Mutating a nanobody against a Nocardia ParB domain protein

The target is the centromere-binding protein ParB C-terminal domain-containing protein from Nocardia.

Target sequence: MGDRAERGARRPKRPADSTDILLSLPTELSERLESVIAYTYPHTGVKTKQQFIRAAILRACAEHEARFNDGDRWPAVPKPKGT

Starting nanobody, numbered sequentially along the chain: DVQLQESGGGSVQAGGSLTLSCTASGLIFILIRGGWYRQAPGKERELIATITSSDIISYKDSVQGRFIITRDNTGDNTKSTVTLQMNRLKPEDTAVYYCNTYSYNSVEETWGQGTRVTVSS

In silico complex, binder last:
Amino acid sequence: MGDRAERGARRPKRPADSTDILLSLPTELSERLESVIAYTYPHTGVKTKQQFIRAAILRACAEHEARFNDGDRWPAVPKPKGT
Amino acid sequence: DVQLQESGGGSVQAGGSLTLSCTASGLIFILIRGGWYRQAPGKERELIATITSSDIISYKDSVQGRFIITRDNTGDNTKSTVTLQMNRLKPEDTAVYYCNTYSYNSVEETWGQGTRVTVSS
């Protein structure tokens, strides 16, 4: 009976240390993204833009780390205030 | 959920070879990155080899040229295998070996239970 809105939603699992970003896309790219997600969902299990984008970012980071840092992560970059 | 199973560990004499396998499975699984780590007694776990979904590979210097990481490119979306061929084994390679994966439908790392490798001189 304790049905919190944690199942199958766009944010079923938000870690305490997550951040939000604002991303604008050209309309054609956004429509392409929606189509790719809809038509590949039976193969991938990915049905939200958020999940798709998180995976795409992870893939790009892993590839850069493999190419340029021997597979290791870099240290965090301090974020300047007020940039 | 993703399940990982390592296999292929065992005992071998110095100069020998072993092949480790890591099979990742789940309802739908698409590998982004596979990696092998090892932990010798009294030491920290260390990354020794990685492979990405685009076949970009890295090795720790101590295993470069002796170990070969590969992945199965012909599997379906419910299984993927990452393999570590270990050649010219040395006693210093004695450790528990762990595989680790990131998958397309989950951004969290998944770890296996480990497989023991013992190299005797």

All structures and binding effects described here are computed predictions, not measurements.

1. Y102Q and Y104H, both in CDR3, together come out ahead of the starting design in the prediction. The binder's Tyr102 lies against target Leu58 and hydrogen-bonds to Arg73, whereas glutamine only grazes them. Tyr104 covers target Thr44, Val46, Phe52, Ala55 and Arg59, while histidine rests on Ala55. With contacts also lost elsewhere, the gain has no evident structural explanation. This double mutant becomes the incumbent.

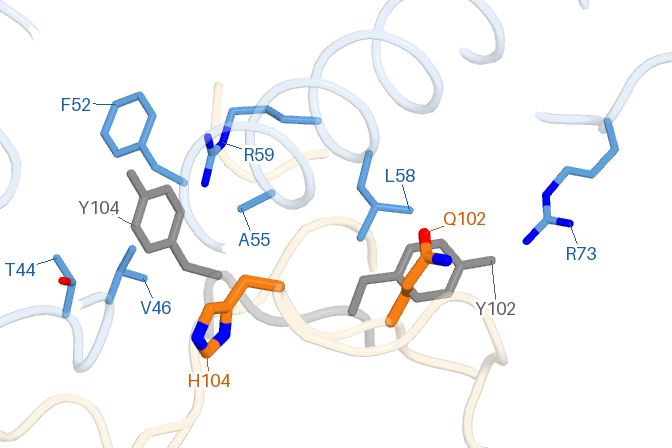
Y104H and Y102Q near target Phe52, Ala55, Leu58 and Arg73, with old side chains gray, new ones orange and target residues blue. The close-ups each come from a single predicted structure, whose polar contacts are dashed; the text follows the consensus of the predictions, so the two can differ.

2. I32D, in CDR1, comes out far behind the incumbent in the prediction. The binder's Ile32 sits against Leu58 and Arg59 on a target helix, but with aspartate the nanobody cannot be placed reliably. Despite the nearby arginine, this spot probably needs a nonpolar side chain, since burying a charge means stripping away its water.

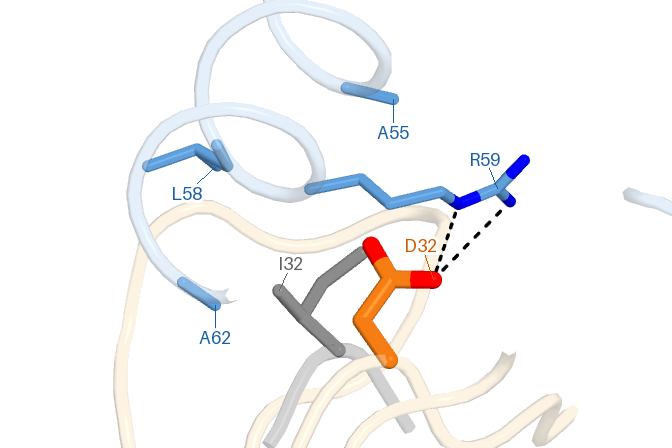
I32D beside target Ala55, Leu58, Arg59 and Ala62.

3. Combining I30N and I32F in CDR1 with S53T in CDR2 leaves the design far behind in the prediction. In the incumbent, Ile30 touches target Thr44, Ile32 meets Leu58 and Arg59, and Ser53 just reaches Arg59. The variant has no dependable binding geometry. Phenylalanine may crowd the helix, although any of the mutations could be responsible.

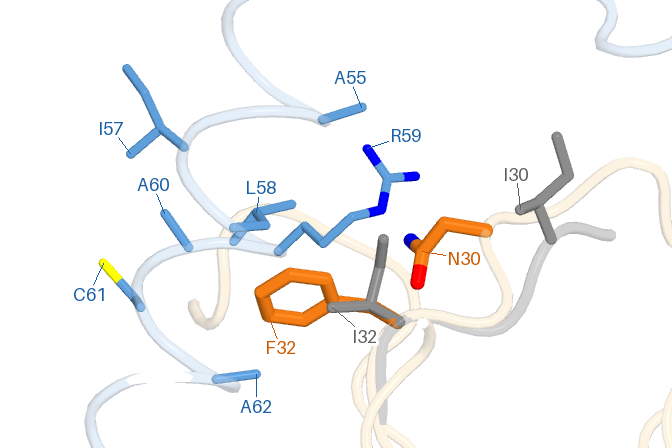
I32F and I30N overlaid on the earlier pose, near target Ala55, Leu58 and Arg59.

4. With I28F, in CDR1, the design comes out ahead in the prediction. Isoleucine contacts target Thr44 and Gly45, and phenylalanine extends that coverage to Pro42 and His43. The broad ring plausibly buries more of this helix end. Elsewhere, binder Arg33 gains a hydrogen bond to the target's Gly71 backbone, and binder Thr52 loses its packing against Glu63. Phe28 joins the incumbent.

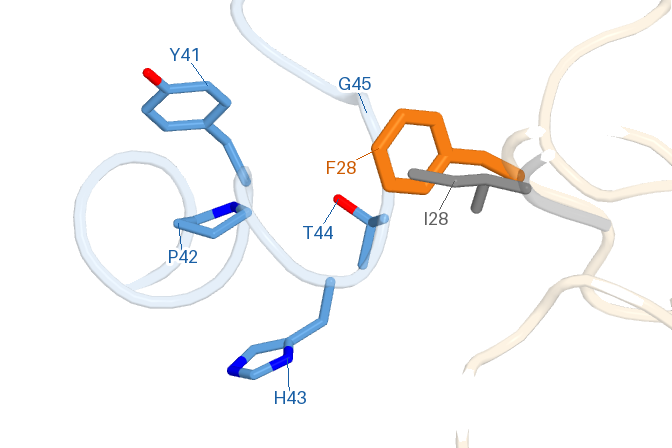
I28F beside target Pro42, His43, Thr44 and Gly45.

5. F28T comes out behind in the prediction. Threonine touches target Thr44 and hydrogen-bonds to its backbone, but gives up the ring's contacts with Pro42, His43 and Gly45. The new bond apparently cannot repay the lost surface, so Phe28 stays.

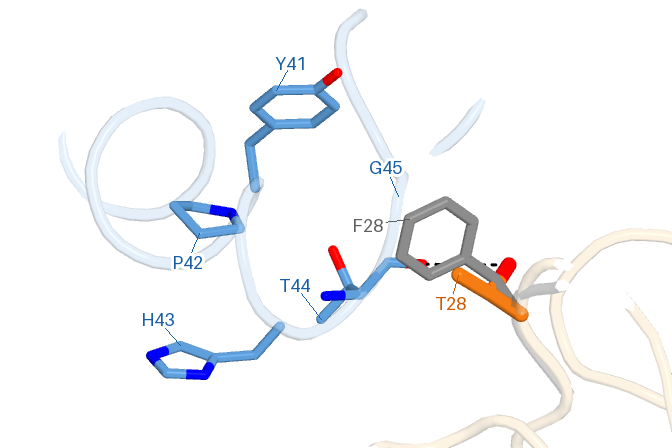
F28T beside the target stretch from Tyr41 to Gly45.

6. R33H, I56W and S106F, one in each CDR, fall far behind in the prediction. The incumbent's Arg33 contacts target Ala62 and Gly71, Ile56 lies along Glu63, Ala66 and Arg67, and Ser106 brushes Leu58. No trustworthy pose emerges for the variant. The added rings may be too bulky, but their effects cannot be separated.

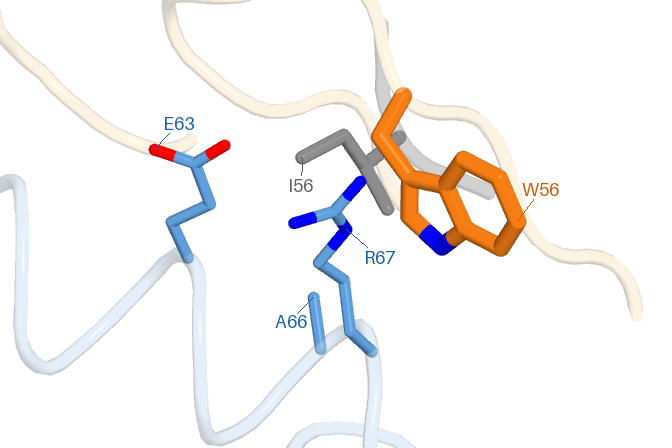
I56W near target Glu63, Ala66 and Arg67.

7. The prediction puts S53F, S58D and E109R far behind the incumbent. Binder Ser53 skims target Arg59, Ser58 hydrogen-bonds to the Asp70 backbone, and Glu109 in CDR3 forms a salt bridge with Arg73. The variant's placement is uncertain. Repulsion is a reasonable suspect, because the mutations would put aspartate beside Asp70 and arginine beside Arg73.

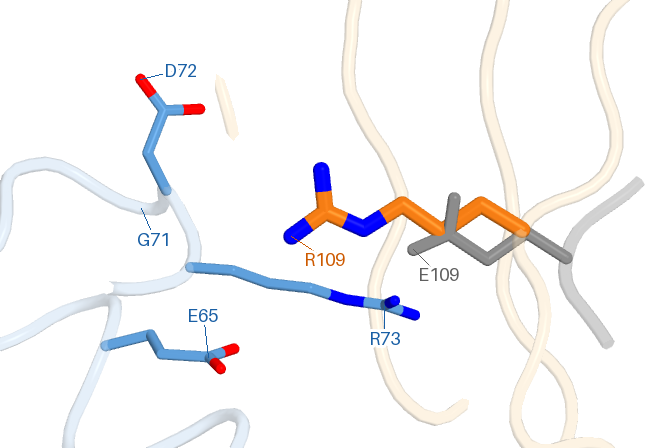
E109R near target Glu65, Asp72 and Arg73.

8. S58T with H104S comes out far behind in the prediction. In the incumbent, Ser58 and His104 hydrogen-bond to the target backbone at Asp70 and Thr44 respectively. The variant finds no convincing pose. Threonine keeps a hydroxyl but adds a methyl that may not fit, while serine at 104 may be too short.

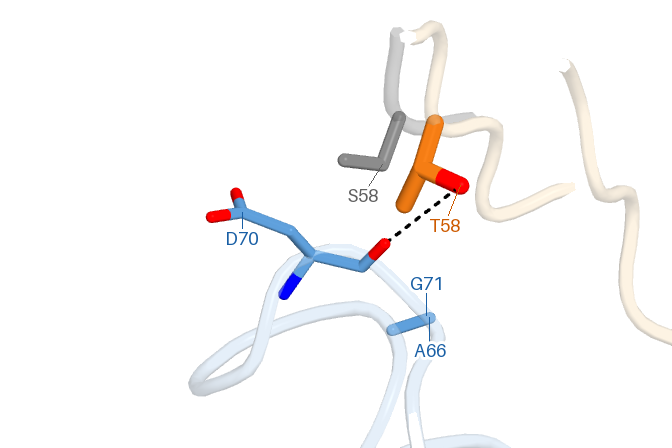
S58T near target Ala66, Asp70 and Gly71.

9. V107G, in CDR3, lands far behind in the prediction. The binder's Val107 makes only glancing contact with target Leu58, yet glycine leaves the complex without a reliable pose. That contact hardly explains the loss. Perhaps valine, being branched, restrains the loop's shape where glycine lets it move.

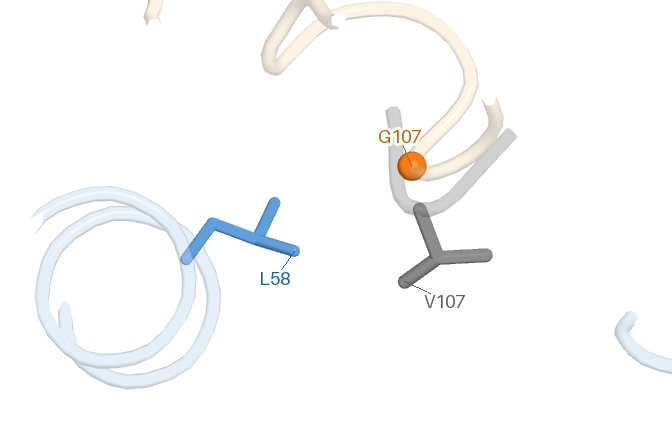
V107G overlaid on the earlier pose, beside target Leu58.

10. T50Y and T52H, both in CDR2, come out far behind in the prediction. Binder Thr50 rests on target Gly71, and Thr52 lightly touches Ala62, Glu63 and Ala66. With rings at both positions, no binding arrangement is well supported. Small side chains may be what lets this face approach the helix.

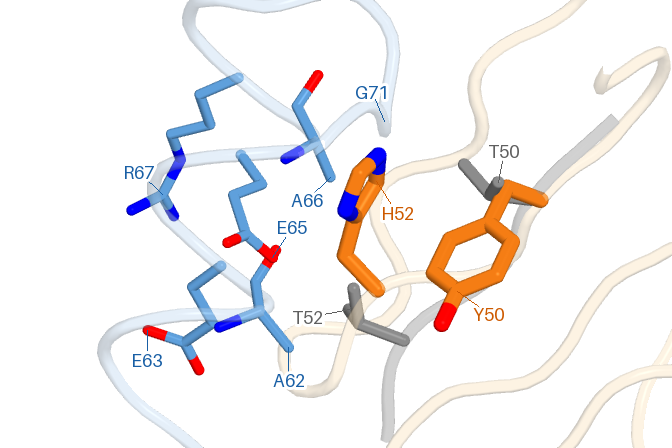
T52H and T50Y overlaid on the earlier pose, near target Ala62, Glu63, Ala66 and Gly71.

11. S53D, H104F and S106N bring the design out ahead in the prediction. Where Ser53 scarcely reaches target Arg59, aspartate presses against it and forms a salt bridge. Phe104 trades histidine's hydrogen bond for packing on target Thr44, Val46, Phe52 and Ala55, while binder Asn105 now bonds to the Thr44 backbone. Asn106 has no steady contact, whereas serine grazed Leu58. Binder Ile32 also picks up target Ala55, and Gln102 settles onto Leu58. The charge pair and nonpolar packing both plausibly help, though neither is isolated. All three mutations enter the incumbent.

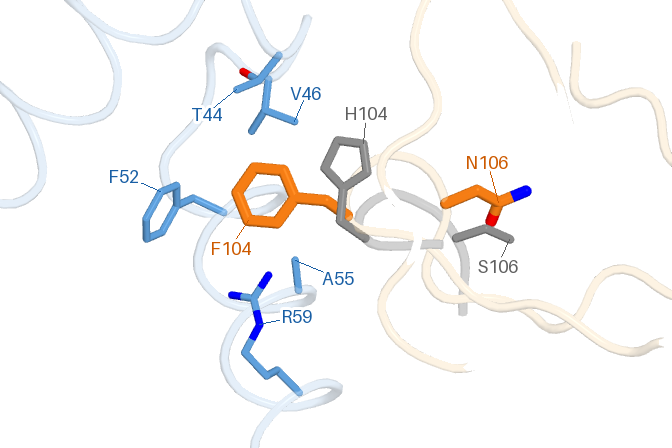
H104F and S106N near target Thr44, Val46, Phe52 and Ala55.

12. I30F, I32V and F104T drop the design far behind in the prediction. Phe30 touches target Thr44 just as isoleucine does, Val32 loses Ala55, and Thr104 keeps only Ala55 from the ring's patch. Binder Asn105 also loses its bond to Thr44, and Val107 its contact with Ala55. The shorter side chains probably leave this surface underfilled.

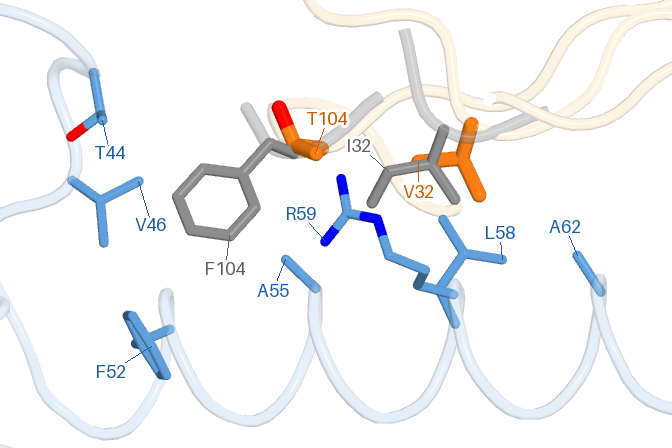
F104T and I32V near target Val46, Phe52, Ala55 and Leu58.

13. Together, F28W, I32T and S58R come out far behind in the prediction. The incumbent's Phe28 spans target Pro42 to Gly45, Ile32 meets Ala55, Leu58 and Arg59, and Ser58 touches Asp70 while bonding to the Ala66 backbone. The variant cannot be positioned with confidence. Polarity at 32 or bulk at 28 or 58 could be the cause.

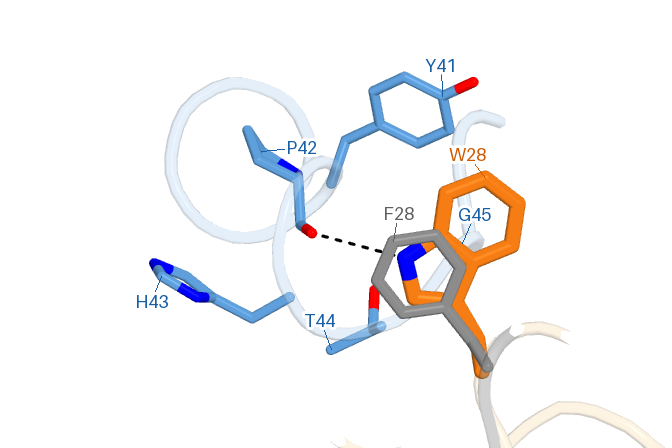
F28W beside target Pro42, His43, Thr44 and Gly45.

14. D53N, S54R and F104Y end up far behind in the prediction. Neutral Asn53 loses the salt bridge to target Arg59, while Arg54 replaces serine's hydrogen bond to target Glu63 with a salt bridge. Tyr104 touches the same residues as phenylalanine. Binder Thr50 leaves Gly71, and Ser58 switches its backbone bond from Ala66 to Asp70. The new charge pair seems not to offset these changes, and tyrosine's hydroxyl may carry its own burial cost.

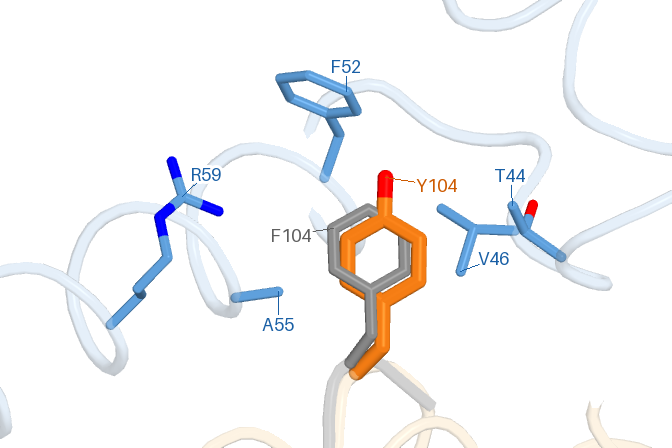
F104Y near target Thr44, Val46, Phe52 and Ala55.

15. In the prediction, F104L with N105F comes out far behind. Leu104 retains target Thr44, Val46 and Ala55 but misses Phe52. Phe105 rests on target Gly45, giving up asparagine's hydrogen bond to the Thr44 backbone. Both mutations are nonpolar, which suggests that this region needs the right shape and bonding as well as hydrophobicity.

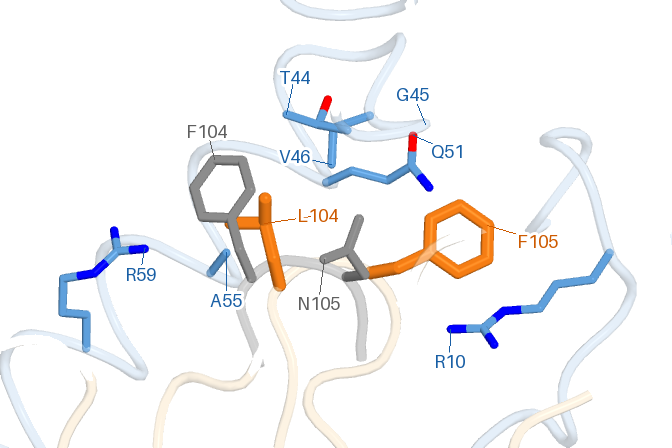
F104L and N105F near target Thr44, Gly45, Val46 and Ala55.

16. I32L, F104N and E109P trail far behind the incumbent in the prediction. Leu32 holds target Ala55 and Leu58 but loses Arg59, polar Asn104 only skims the ring's former patch, and Pro109 abandons the salt bridge to Arg73. Binder Thr50 and Ser58 also lose their contacts with Gly71 and Ala66 respectively. The damage is too widespread to assign to one mutation.

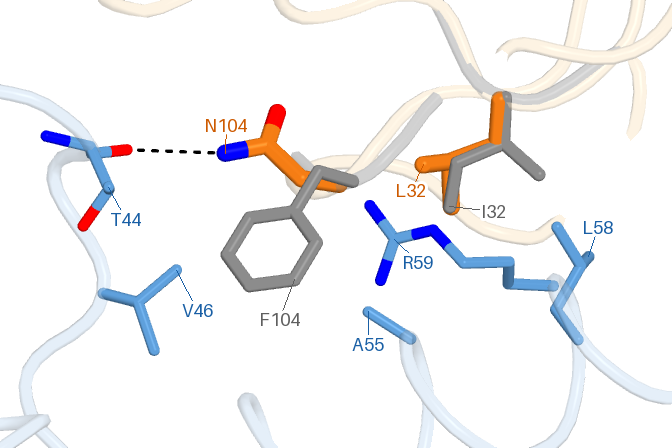
I32L and F104N, with the old binder overlaid on the new pose, near target Val46, Ala55, Leu58 and Arg59.

17. I32V, I56V and F104Q come out behind in the prediction. Val32 again loses target Ala55, while Val56 preserves isoleucine's contacts with Glu63, Ala66 and Arg67. Gln104 reaches Val46 and Ala55 but not Thr44 or Phe52. The setback is milder than in round 12, possibly because glutamine covers more than threonine, although the accompanying mutations differ.

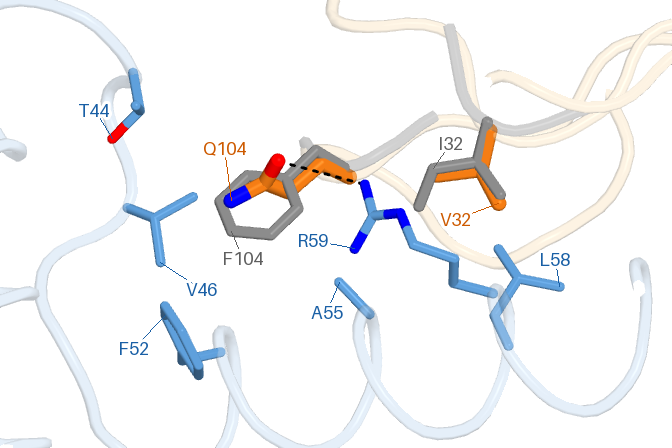
F104Q and I32V near target Val46, Phe52, Ala55 and Leu58.

18. S54N paired with Q102K comes out far behind in the prediction. Binder Ser54 hydrogen-bonds to target Glu63 and Gln102 lies against Leu58, but the variant yields no credible pose. Lysine would bring positive charge near target Arg73, and asparagine may not reproduce serine's bonding geometry.

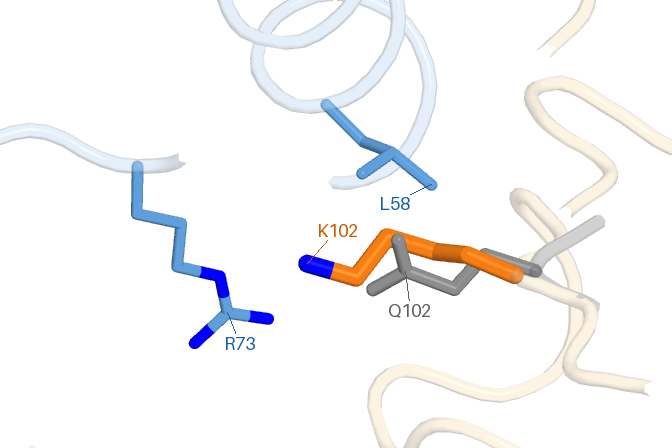
Q102K overlaid on the earlier pose, near target Leu58 and Arg73.

The best design is the incumbent from round 11, carrying I28F, S53D, Y102Q, Y104F and S106N relative to the start. It comes out far ahead of the starting nanobody in the prediction, with moderate confidence in the modelled interface.

Final sequence: DVQLQESGGGSVQAGGSLTLSCTASGLFFILIRGGWYRQAPGKERELIATITDSDIISYKDSVQGRFIITRDNTGDNTKSTVTLQMNRLKPEDTAVYYCNTQSFNNVEETWGQGTRVTVSS

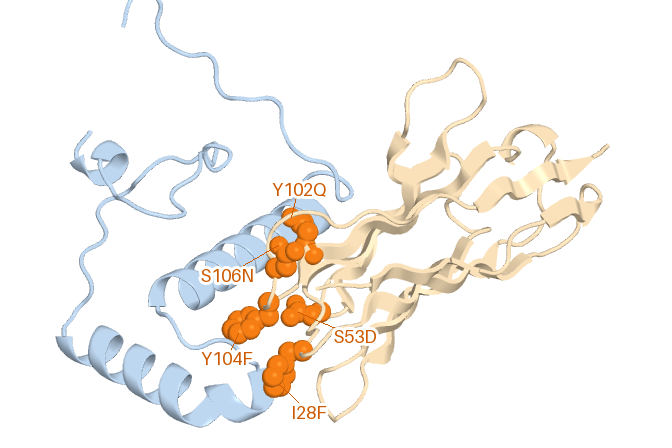
The final complex, with the target pale blue, the binder pale orange and side chains that differ from the start as orange spheres.

Against this target, the predictions favor well-fitted nonpolar side chains. Binder Phe28 covers target Pro42 to Gly45, Ile32 meets Ala55, Leu58 and Arg59, and Ile56 lies along Glu63, Ala66 and Arg67. Phe104 occupies the patch of Thr44, Val46, Phe52 and Ala55, and Val107 rests on Arg54, Ala55 and Leu58. Positions 28, 32 and 107 have the clearest support, since each is tested alone.

Around this packing, the favored design places acidic binder residues opposite target arginines, Asp53 at Arg59 and Glu109 at Arg73. Compact polar residues supply hydrogen bonds: Ser54 to target Glu63, Ser58 to the Ala66 backbone and Asn105 to the Thr44 backbone.

The predictions disfavor threonine at binder position 28, aspartate at 32 and glycine at 107. More tentatively, because the evidence comes from combined mutations, they argue against replacing Phe104, adding bulk to CDR2 or putting positive charge near target Arg73.